The target is a proteasome β subunit from the alga Cryptomonas, and the sequence used here may cover only one domain of it. The binding site centres on strands near its C-terminus, flanked by a helix and a stretch near its N-terminus.

Target sequence: MDTIISIAGNDFAIIAMNTSVINSIVFVKEDLDKFMEIGKNKFLAVSGYPGDVAQFTDFIQKTLLLHSLRTGLPLSTHSVANCIRKEISECLRKNPFKISILLIGFDKGVGSSLYSVDNLGALQRMEYCVQGYAAFFLFSFLDRRYKPKMKIEDILDIIIQSKTILKNRFIINQINFLIKIVDSKGCRNIGII

The binder is a 120-residue nanobody, with starting sequence: EVQLVESGGGLVQAGGSLRLSCAASGFTLRDYQNYWYRQAPGKEREWVAAIIGEDIKIYADSVKGRFTISRDNSKNTVYLQMNSLKPEDTAVYYCNVLKDVGGDLYEEYWGQGTQVTVSS

Co-folded model of the target and the binder:
């Protein structure tokens, strides 16, 4: 069960990722090879058919690295989103990758942004998104609760309430979220809830 | 040596207040995410409050508006101010800290707990 909840604030974005049991000495990540940082202030989540996820993740990581080396300049979040859209549209000879993309970033002068790209290359900017089976149960809740310019405490409260909704719906005893922030300082972990 | 020591528990009347302290030694609390948990008899341990990120304070719904978490970095101590106490708040309260040490690894310490009993 892979659940990602992403919510854009004004100058930051919050990513909540479900995680496995924490022990007292070692924290073991679960399914984190589906997620990668792009530079210091962008985060990419790829989900879908496992072979396609692995192939696309490797491909796009190398493609974006090459672009950075050629130009000496990091791409904006919008530019990365369009690069991903282009690659999905072009890289398949007859069939698209069977994947979904969530891109979260911060750009100086613009703020935070959230993009989704589907397996057909449809690009959409979003203010919040849920990836995984939980989407069906959380979208209406998020749609009612999301407001522009939310404080981080209010976003974290939404994530805490989302845990209760999922626990009640899926008969899941424990849901823990690793909380990441993406802002002008970059992408970093800020806690586990 | 690393220690977390809770104090401030006791018996209090419903509607009353208590302040719990968790004193840290052997490490700097500011470098850690700080948590309070509680465990009532016969129940699972539950999260109560936390300080995460850069001093972001969050609370479980059951205590929001009644409990306040705070940290005094000069005393290397985290506090839980508990107001408007209810019999349902009766539990052993535990201090917990987590630190991201890189490479998907976390360093964790627990205190031994302090009993809070709220009489009706």
């Amino acid at each position: 069960m892979d659940t990602i909840i992403s919510i854009a604030g004004n100058d930051f974005a919050i990513i909540a990722m479900n995680t496995s049991v924490i022990n007292s000495i070692v924290f073991v990540k679960e399914d984190l090879d589906k997620f990668m940082e792009i530079g210091k202030n962008k985060f990419l989540a790829v989900s879908g058919y496992p072979g396609d996820v692995a192939q696309f993740t490797d491909f796009i990581q190398k493609t974006l690295l090459l672009h950075s080396l050629r130009t000496g300049l990091p791409l904006s979040t919008h530019s990365v989103a369009n690069c991903i859209r282009k690659e999905i549209s072009e890289c398949l000879r007859k069939n698209p990758f069977k994947i979904s993309i969530l891109l979260i970033g911060f750009d100086k002068g613009v703020g935070s942004s959230l993009y989704s790209v589907d397996n057909l290359g449809a690009l959409q900017r979003m203010e919040y998104c849920v990836q995984g089976y939980a989407a069906f149960f959380l979208f209406s809740f998020l749609d009612r609760r999301y407001k522009p310019k939310m404080k981080i405490e209010d976003i974290l409260d939404i994530i805490i309430q989302s845990k209760t909704i999922l626990k009640n719906r899926f008969i899941i005893n424990q849901i823990n979220f690793l909380i990441k922030i993406v802002d002008s300082k970059g992408c970093r972990n800020i806690g586990i809830i | 040596e690393v220690q977390l020591v809770e104090s401030g528990g006791g018996l209090v009347q419903a509607g009353g207040s208590l302040r719990l302290s968790c004193a840290a030694s052997g490490f700097t609390l500011r470098d850690y995410q700080n948590y309070w948990y509680r465990q009532a008899p016969g129940k699972e341990r539950e999260w109560v409050a936390a300080i995460i990120g850069e001093d972001i304070k969050i609370y479980a719904d059951s205590v929001k508006g009644r409990f306040t978490i705070s940290r005094d970095n000069s005393k290397n101590t985290v506090y839980l101010q508990m107001n408007s106490l209810k019999p349902e708040d009766t539990a052993v309260y535990y201090c917990n800290v987590l630190k991201d040490v890189g490479g998907d690894l976390y360093e964790e310490y627990w205190g031994q707990g302090t009993q809070v009993t709220v009489s009706s």

Residues are numbered sequentially along each chain, not by an antibody scheme. Every structure and binding effect described here is a computed prediction, not a measurement.

At the start, the binder's CDR2 lies against target Ile190 and the helix spanning Ile152 to Ile160, while CDR3 meets target Asn189 and Ile192. Each design is made from, and compared with, the best one so far, called the reference.

## Design 1: Tyr106→Phe

Tyr106→Phe, in CDR3, is predicted to be helpful. The tyrosine hydrogen-bonds to target Asn189 and rests on Ile192. Phenylalanine gives up that bond, keeps Ile192 and adds target Val26 and Leu178. This largely nonpolar patch probably suits a plain aromatic ring better than one with a hydroxyl. The design becomes the reference.

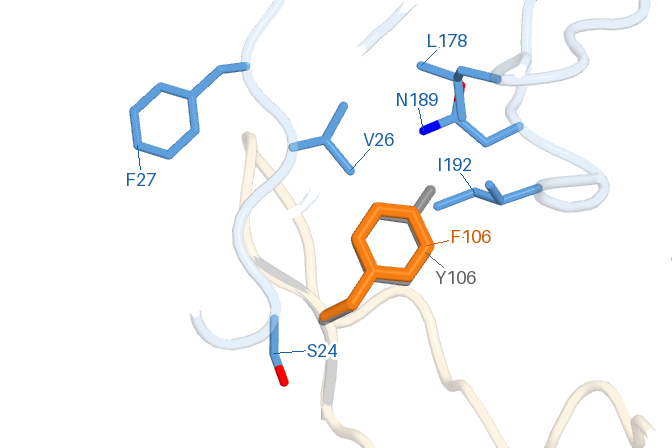
Binder Tyr106→Phe near target Val26, Leu178, Asn189 and Ile192, with the old side chain gray, the new one orange and target residues blue. These views use one predicted model apiece and draw its polar contacts as dashes; the text goes by what most predictions agree on, which may be fewer bonds.

## Design 2: Ile52→Leu + Gly53→Ala + Glu108→Gln

With Ile52→Leu + Gly53→Ala + Glu108→Gln, the nanobody is predicted to bind more tightly. In CDR2, position 52 trades target Gly191 for Ile190 and Ile193. Ala53 keeps the backbone hydrogen bond to Ile190 and now packs against it too. In CDR3, Gln108 only grazes target Ser24, to which the glutamate was hydrogen-bonded. Binder Glu54 also gains a salt bridge to target Arg188.

Fuller nonpolar packing in CDR2 is a plausible cause, but no single edit can be credited. All three pass into the new reference.

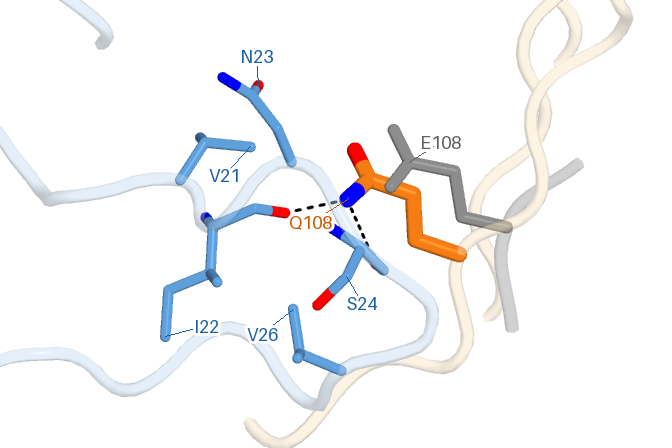
Binder Glu108→Gln beside target Val21, Ile22, Asn23, Ser24 and Val26.

## Design 3: Glu54→Trp

Glu54→Trp is expected to hurt. This CDR2 glutamate forms salt bridges with target Lys185 and Arg188, whereas tryptophan lies against Ile181 and Arg188. Packing apparently cannot replace a negative charge beside these basic residues, and Glu54 stays.

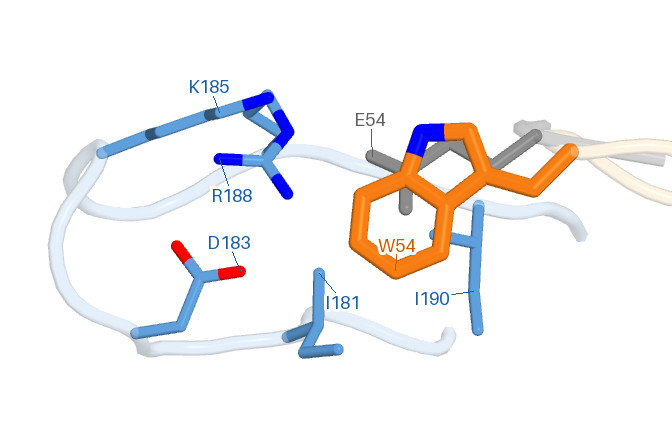
Binder Glu54→Trp among target Ile181, Lys185 and Arg188.

## Design 4: Ile58→Trp + Phe106→Leu + Glu107→Gln

Ile58→Trp + Phe106→Leu + Glu107→Gln is predicted to be very harmful. In CDR2, Trp58 keeps the isoleucine's contacts with target Leu156, Ile160 and Ile193 and adds a hydrogen bond to Asp157. Leu106 holds on to target Val28 and makes a backbone hydrogen bond with Val26, but loses Leu178, Asn189 and Ile192. Position 107 has little contact either way.

Elsewhere, binder Asp104 loses its salt bridge to target Lys180 and its hydrogen bond to Asn189, and binder Asp61 comes close to the like-charged target Asp157. Removing the ring at 106 may contribute, though the edits cannot be separated. None is kept.

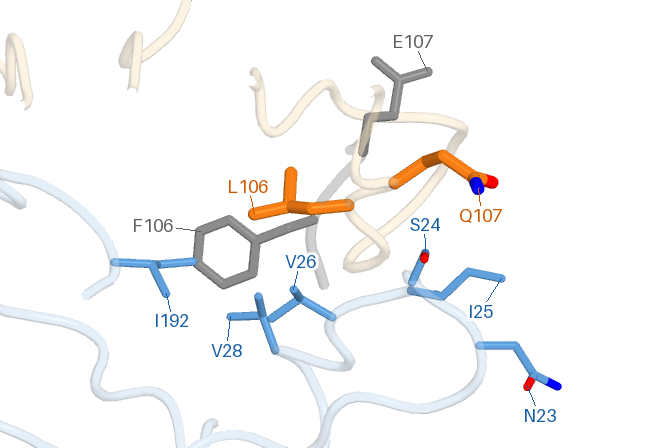
Binder Phe106→Leu + Glu107→Gln near target Ile25, Val26, Val28 and Ile192, with the old binder laid onto the new pose.

## Design 5: Val101→Leu

Val101→Leu is predicted to be harmless, with no gain. Neither side chain at this CDR3 position has a lasting contact with the target, which likely explains the indifference. Some packing changes elsewhere, but the reference stands.

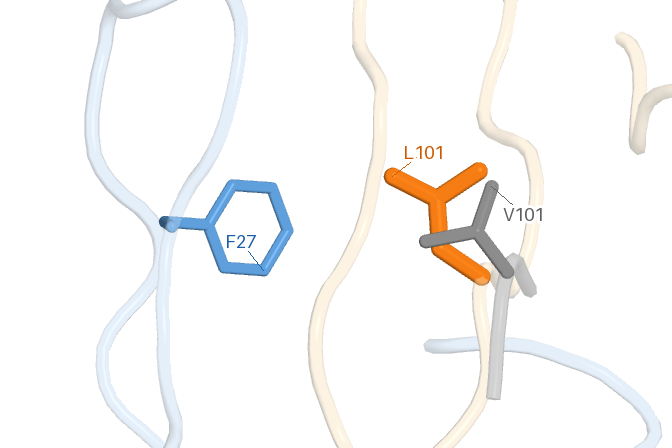
Binder Val101→Leu, shown with target Phe27.

## Design 6: Leu105→Trp

After Leu105→Trp, predicted binding is about the same. This CDR3 leucine touches target Phe27 and Lys29, and tryptophan touches only Phe27. The larger ring seems to fit without adding anything useful, so Leu105 remains.

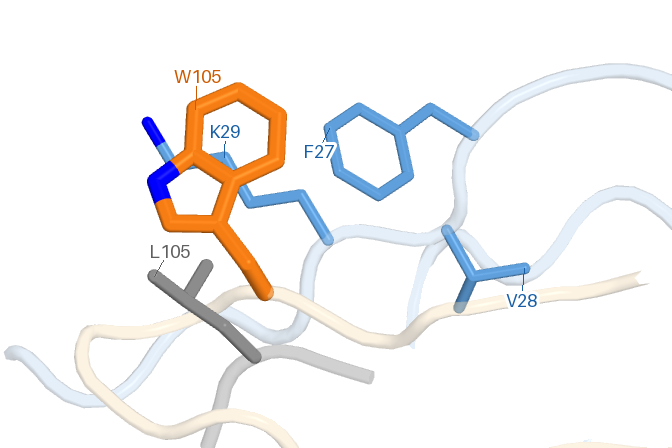
Binder Leu105→Trp next to target Phe27, Val28 and Lys29.

## Design 7: Leu52→Tyr + Ile56→Lys + Tyr109→His

The design with Leu52→Tyr + Ile56→Lys + Tyr109→His is predicted to bind much more weakly. It cannot be placed reliably on the target, so its contacts are unknown. In the reference, Leu52 sits on target Ile190 and Ile193, Ile56 sits on Ile152, Glu153 and Ile190, and Tyr109 in CDR3 makes no regular contact. A bulky ring and a charge may disrupt the mostly hydrophobic CDR2 contact, but the blame cannot be divided. The edits are dropped.

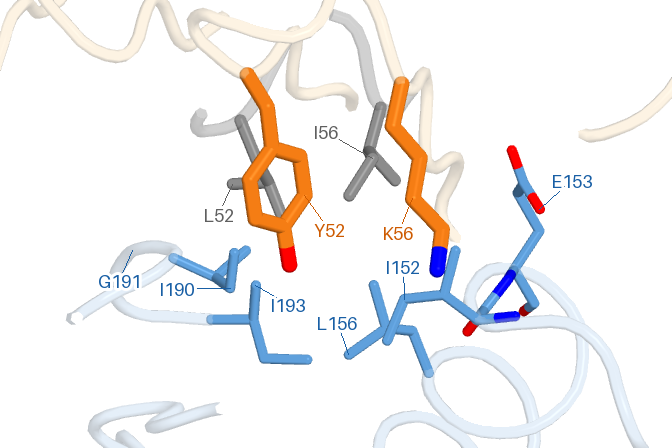
Binder Leu52→Tyr + Ile56→Lys near target Ile152, Glu153, Ile190 and Ile193, with the variant laid onto the earlier design's pose.

## Design 8: Tyr59→Ile

Tyr59→Ile is expected neither to help nor to hurt. Both side chains at this CDR2 position merely brush target Ile160, so the aromatic ring appears to contribute little to the interface. The reference is unchanged.

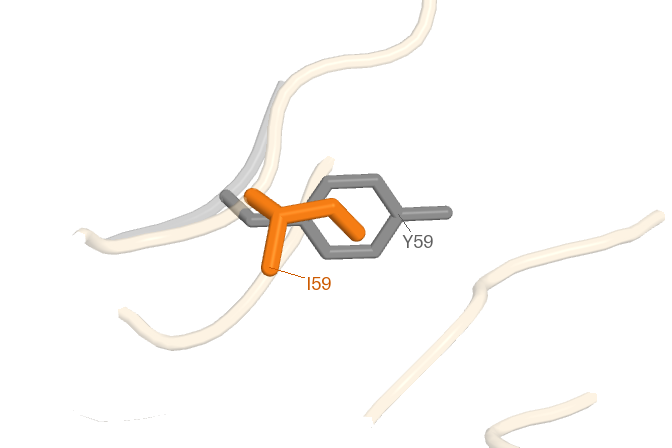
Binder Tyr59→Ile, with no target residue close enough to draw.

## Design 9: Phe106→Ile

With Phe106→Ile, the nanobody is predicted to bind more weakly. Phenylalanine lies against target Val28, Leu178, Asn189 and Ile192, while isoleucine scarcely reaches the surface. Binder Asp104 again loses its bonds to target Lys180 and Asn189. Hydrophobicity alone seems insufficient here: the ring's reach probably fills the patch and helps hold the loop in place. Phe106 is retained.

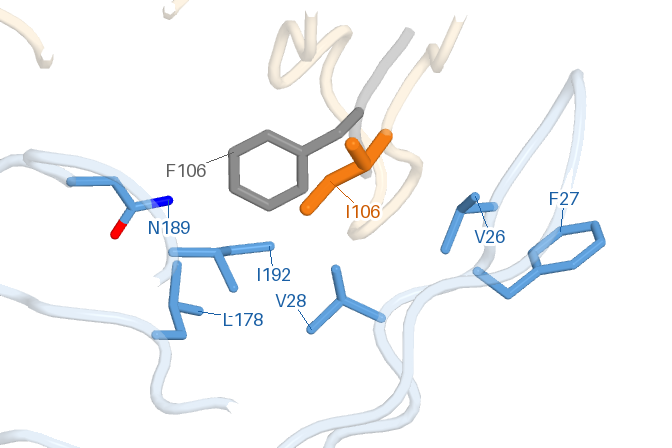
Binder Phe106→Ile facing target Val28, Leu178, Asn189 and Ile192.

## Design 10: Tyr59→His

Tyr59→His is predicted to be neutral. Histidine, like tyrosine and isoleucine, only skims target Ile160. Similar results from such different side chains suggest a tolerant position, and the edit is not adopted.

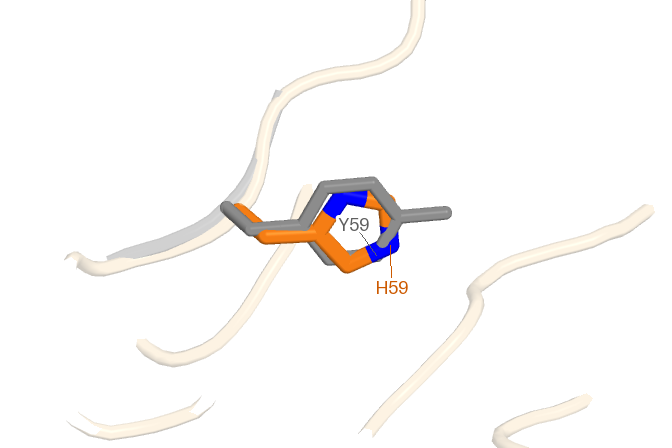
Binder Tyr59→His, with no target residue near enough to be shown.

## Design 11: Val101→Ser

Val101→Ser leaves predicted binding essentially unchanged. Serine is no more engaged with the target than valine, so size and polarity seem to matter little here. The reference keeps Val101.

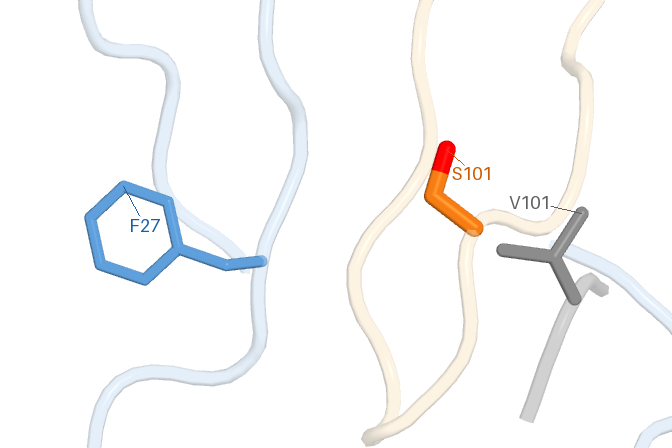
Binder Val101→Ser, shown with target Phe27.

## Design 12: Ile56→Ser + Leu105→Gly + Tyr109→Phe

Ile56→Ser + Leu105→Gly + Tyr109→Phe is expected to hurt badly. Ser56 hydrogen-bonds to target Glu153 but loses Ile152 and Ile190. Gly105 gives up target Phe27 and Lys29, and position 109 still makes no stable contact.

The nanobody also shifts on the target. Binder Tyr35 moves its hydrogen bond from the backbone of target Ile192 to that of Ile190, and binder Tyr37 bonds to Ile192 instead. Stripping away two hydrophobic side chains may loosen the original pose, though neither edit is tested alone. The design is set aside.

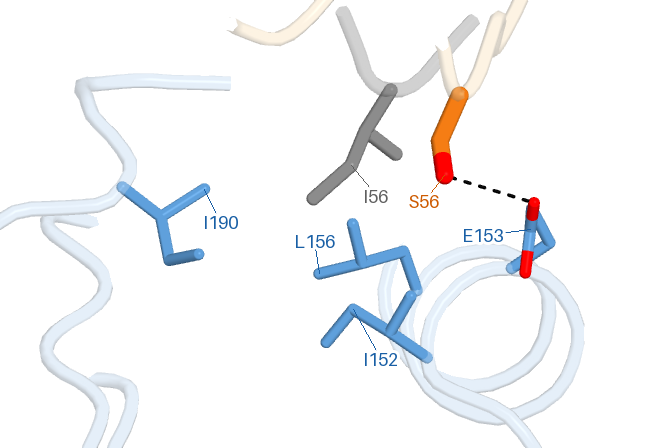
Binder Ile56→Ser beside target Ile152, Glu153, Leu156 and Ile190.

## Design 13: Ala53→Asp

Ala53→Asp is predicted to be harmful. Aspartate keeps both the backbone hydrogen bond and the packing with target Ile190, so its own contacts do not explain the result. However, binder Leu52 loses Ile190, and binder Asp104 loses target Lys180 and Asn189. A charge against this nonpolar residue may unsettle the wider interface. Ala53 stays.

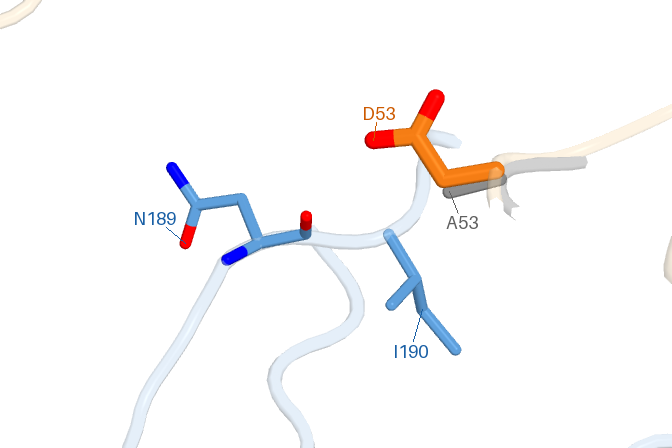
Binder Ala53→Asp next to target Asn189 and Ile190.

## Design 14: Leu29→Val

Leu29→Val, in CDR1, is expected to help. Neither residue has a persistent target contact. Elsewhere, binder Glu107 gains packing on target Ile25 while Phe106 loses Val28. These contacts offer no clear explanation, and any effect is presumably indirect. This design becomes the reference.

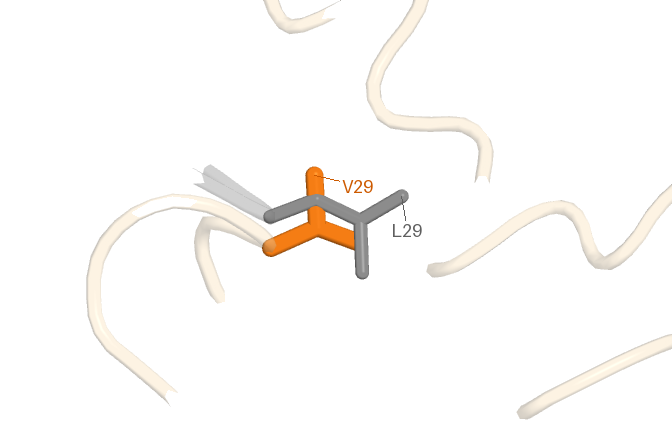
Binder Leu29→Val, with no target residue close enough to draw.

## Design 15: Ile58→Val

Ile58→Val is predicted to be harmless but no better. The shorter valine keeps target Leu156 and loses Ile160 and Ile193. Binder Asp100 gains a hydrogen bond to target Asn189, while binder Glu44 loses its salt bridge to Lys167. These changes may offset one another, and Ile58 is kept.

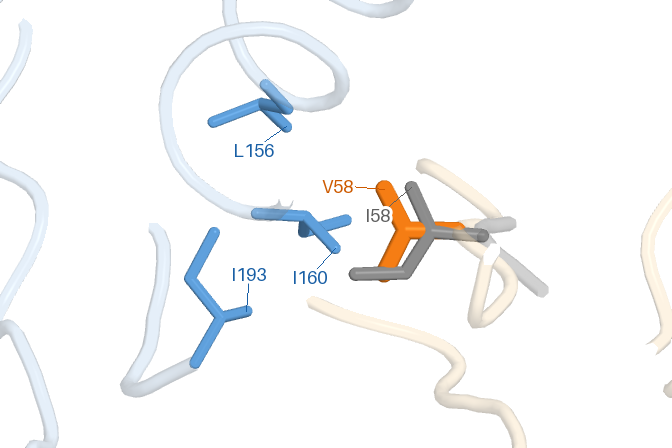
Binder Ile58→Val against target Leu156, Ile160 and Ile193.

## The final design

Design 14 is the best overall, carrying Leu29→Val + Ile52→Leu + Gly53→Ala + Tyr106→Phe + Glu108→Gln. It is predicted to bind far more tightly than the starting nanobody, and its interface is modelled with confidence.

Final sequence: EVQLVESGGGLVQAGGSLRLSCAASGFTVRDYQNYWYRQAPGKEREWVAAILAEDIKIYADSVKGRFTISRDNSKNTVYLQMNSLKPEDTAVYYCNVLKDVGGDLFEQYWGQGTQVTVSS

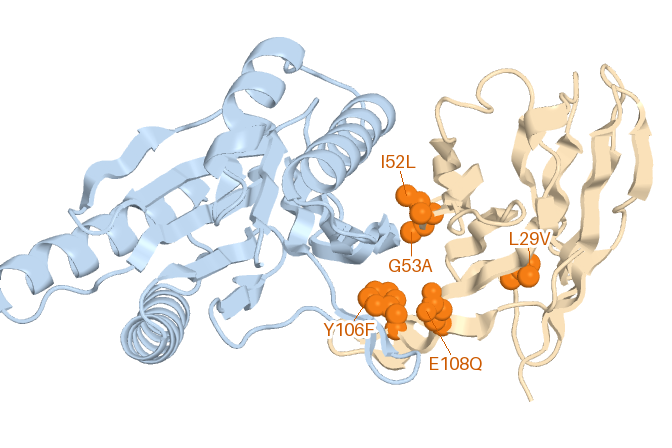
The final complex, with the target pale blue, the binder pale orange and the side chains that differ from the start as orange spheres.

## What this target wants

The predictions favor hydrophobic cover of target Ile190, Ile192, Ile193 and the neighbouring helix. Binder Leu52, Ala53, Ile56 and Ile58 supply it from CDR2, helped by Trp47 and Leu98, and valine also serves at 58. At binder position 106, phenylalanine does better than tyrosine or isoleucine, spanning target Leu178, Asn189 and Ile192.

Around this core, the favored design pairs opposite charges: binder Glu54 with target Lys185 and Arg188, Asp104 with Lys180, Lys64 with Asp157, and Glu44 with Lys167. Of these binder residues, only Glu54 is tested directly. The target's backbone also provides anchors, with Ile190 bonded to binder Ala53, Ile192 to Tyr35, Val26 to Phe106 and Ser24 to Gln108.

The predictions argue against losing the acid at binder position 54, adding one at 53, or removing the ring at 106. Polar replacements at 56 also look risky, although they appear only alongside other edits. Positions 59 and 101 tolerate varied side chains, and 105 accepts tryptophan, all without gain. Valine is favored over leucine at 29, for reasons the contacts leave open.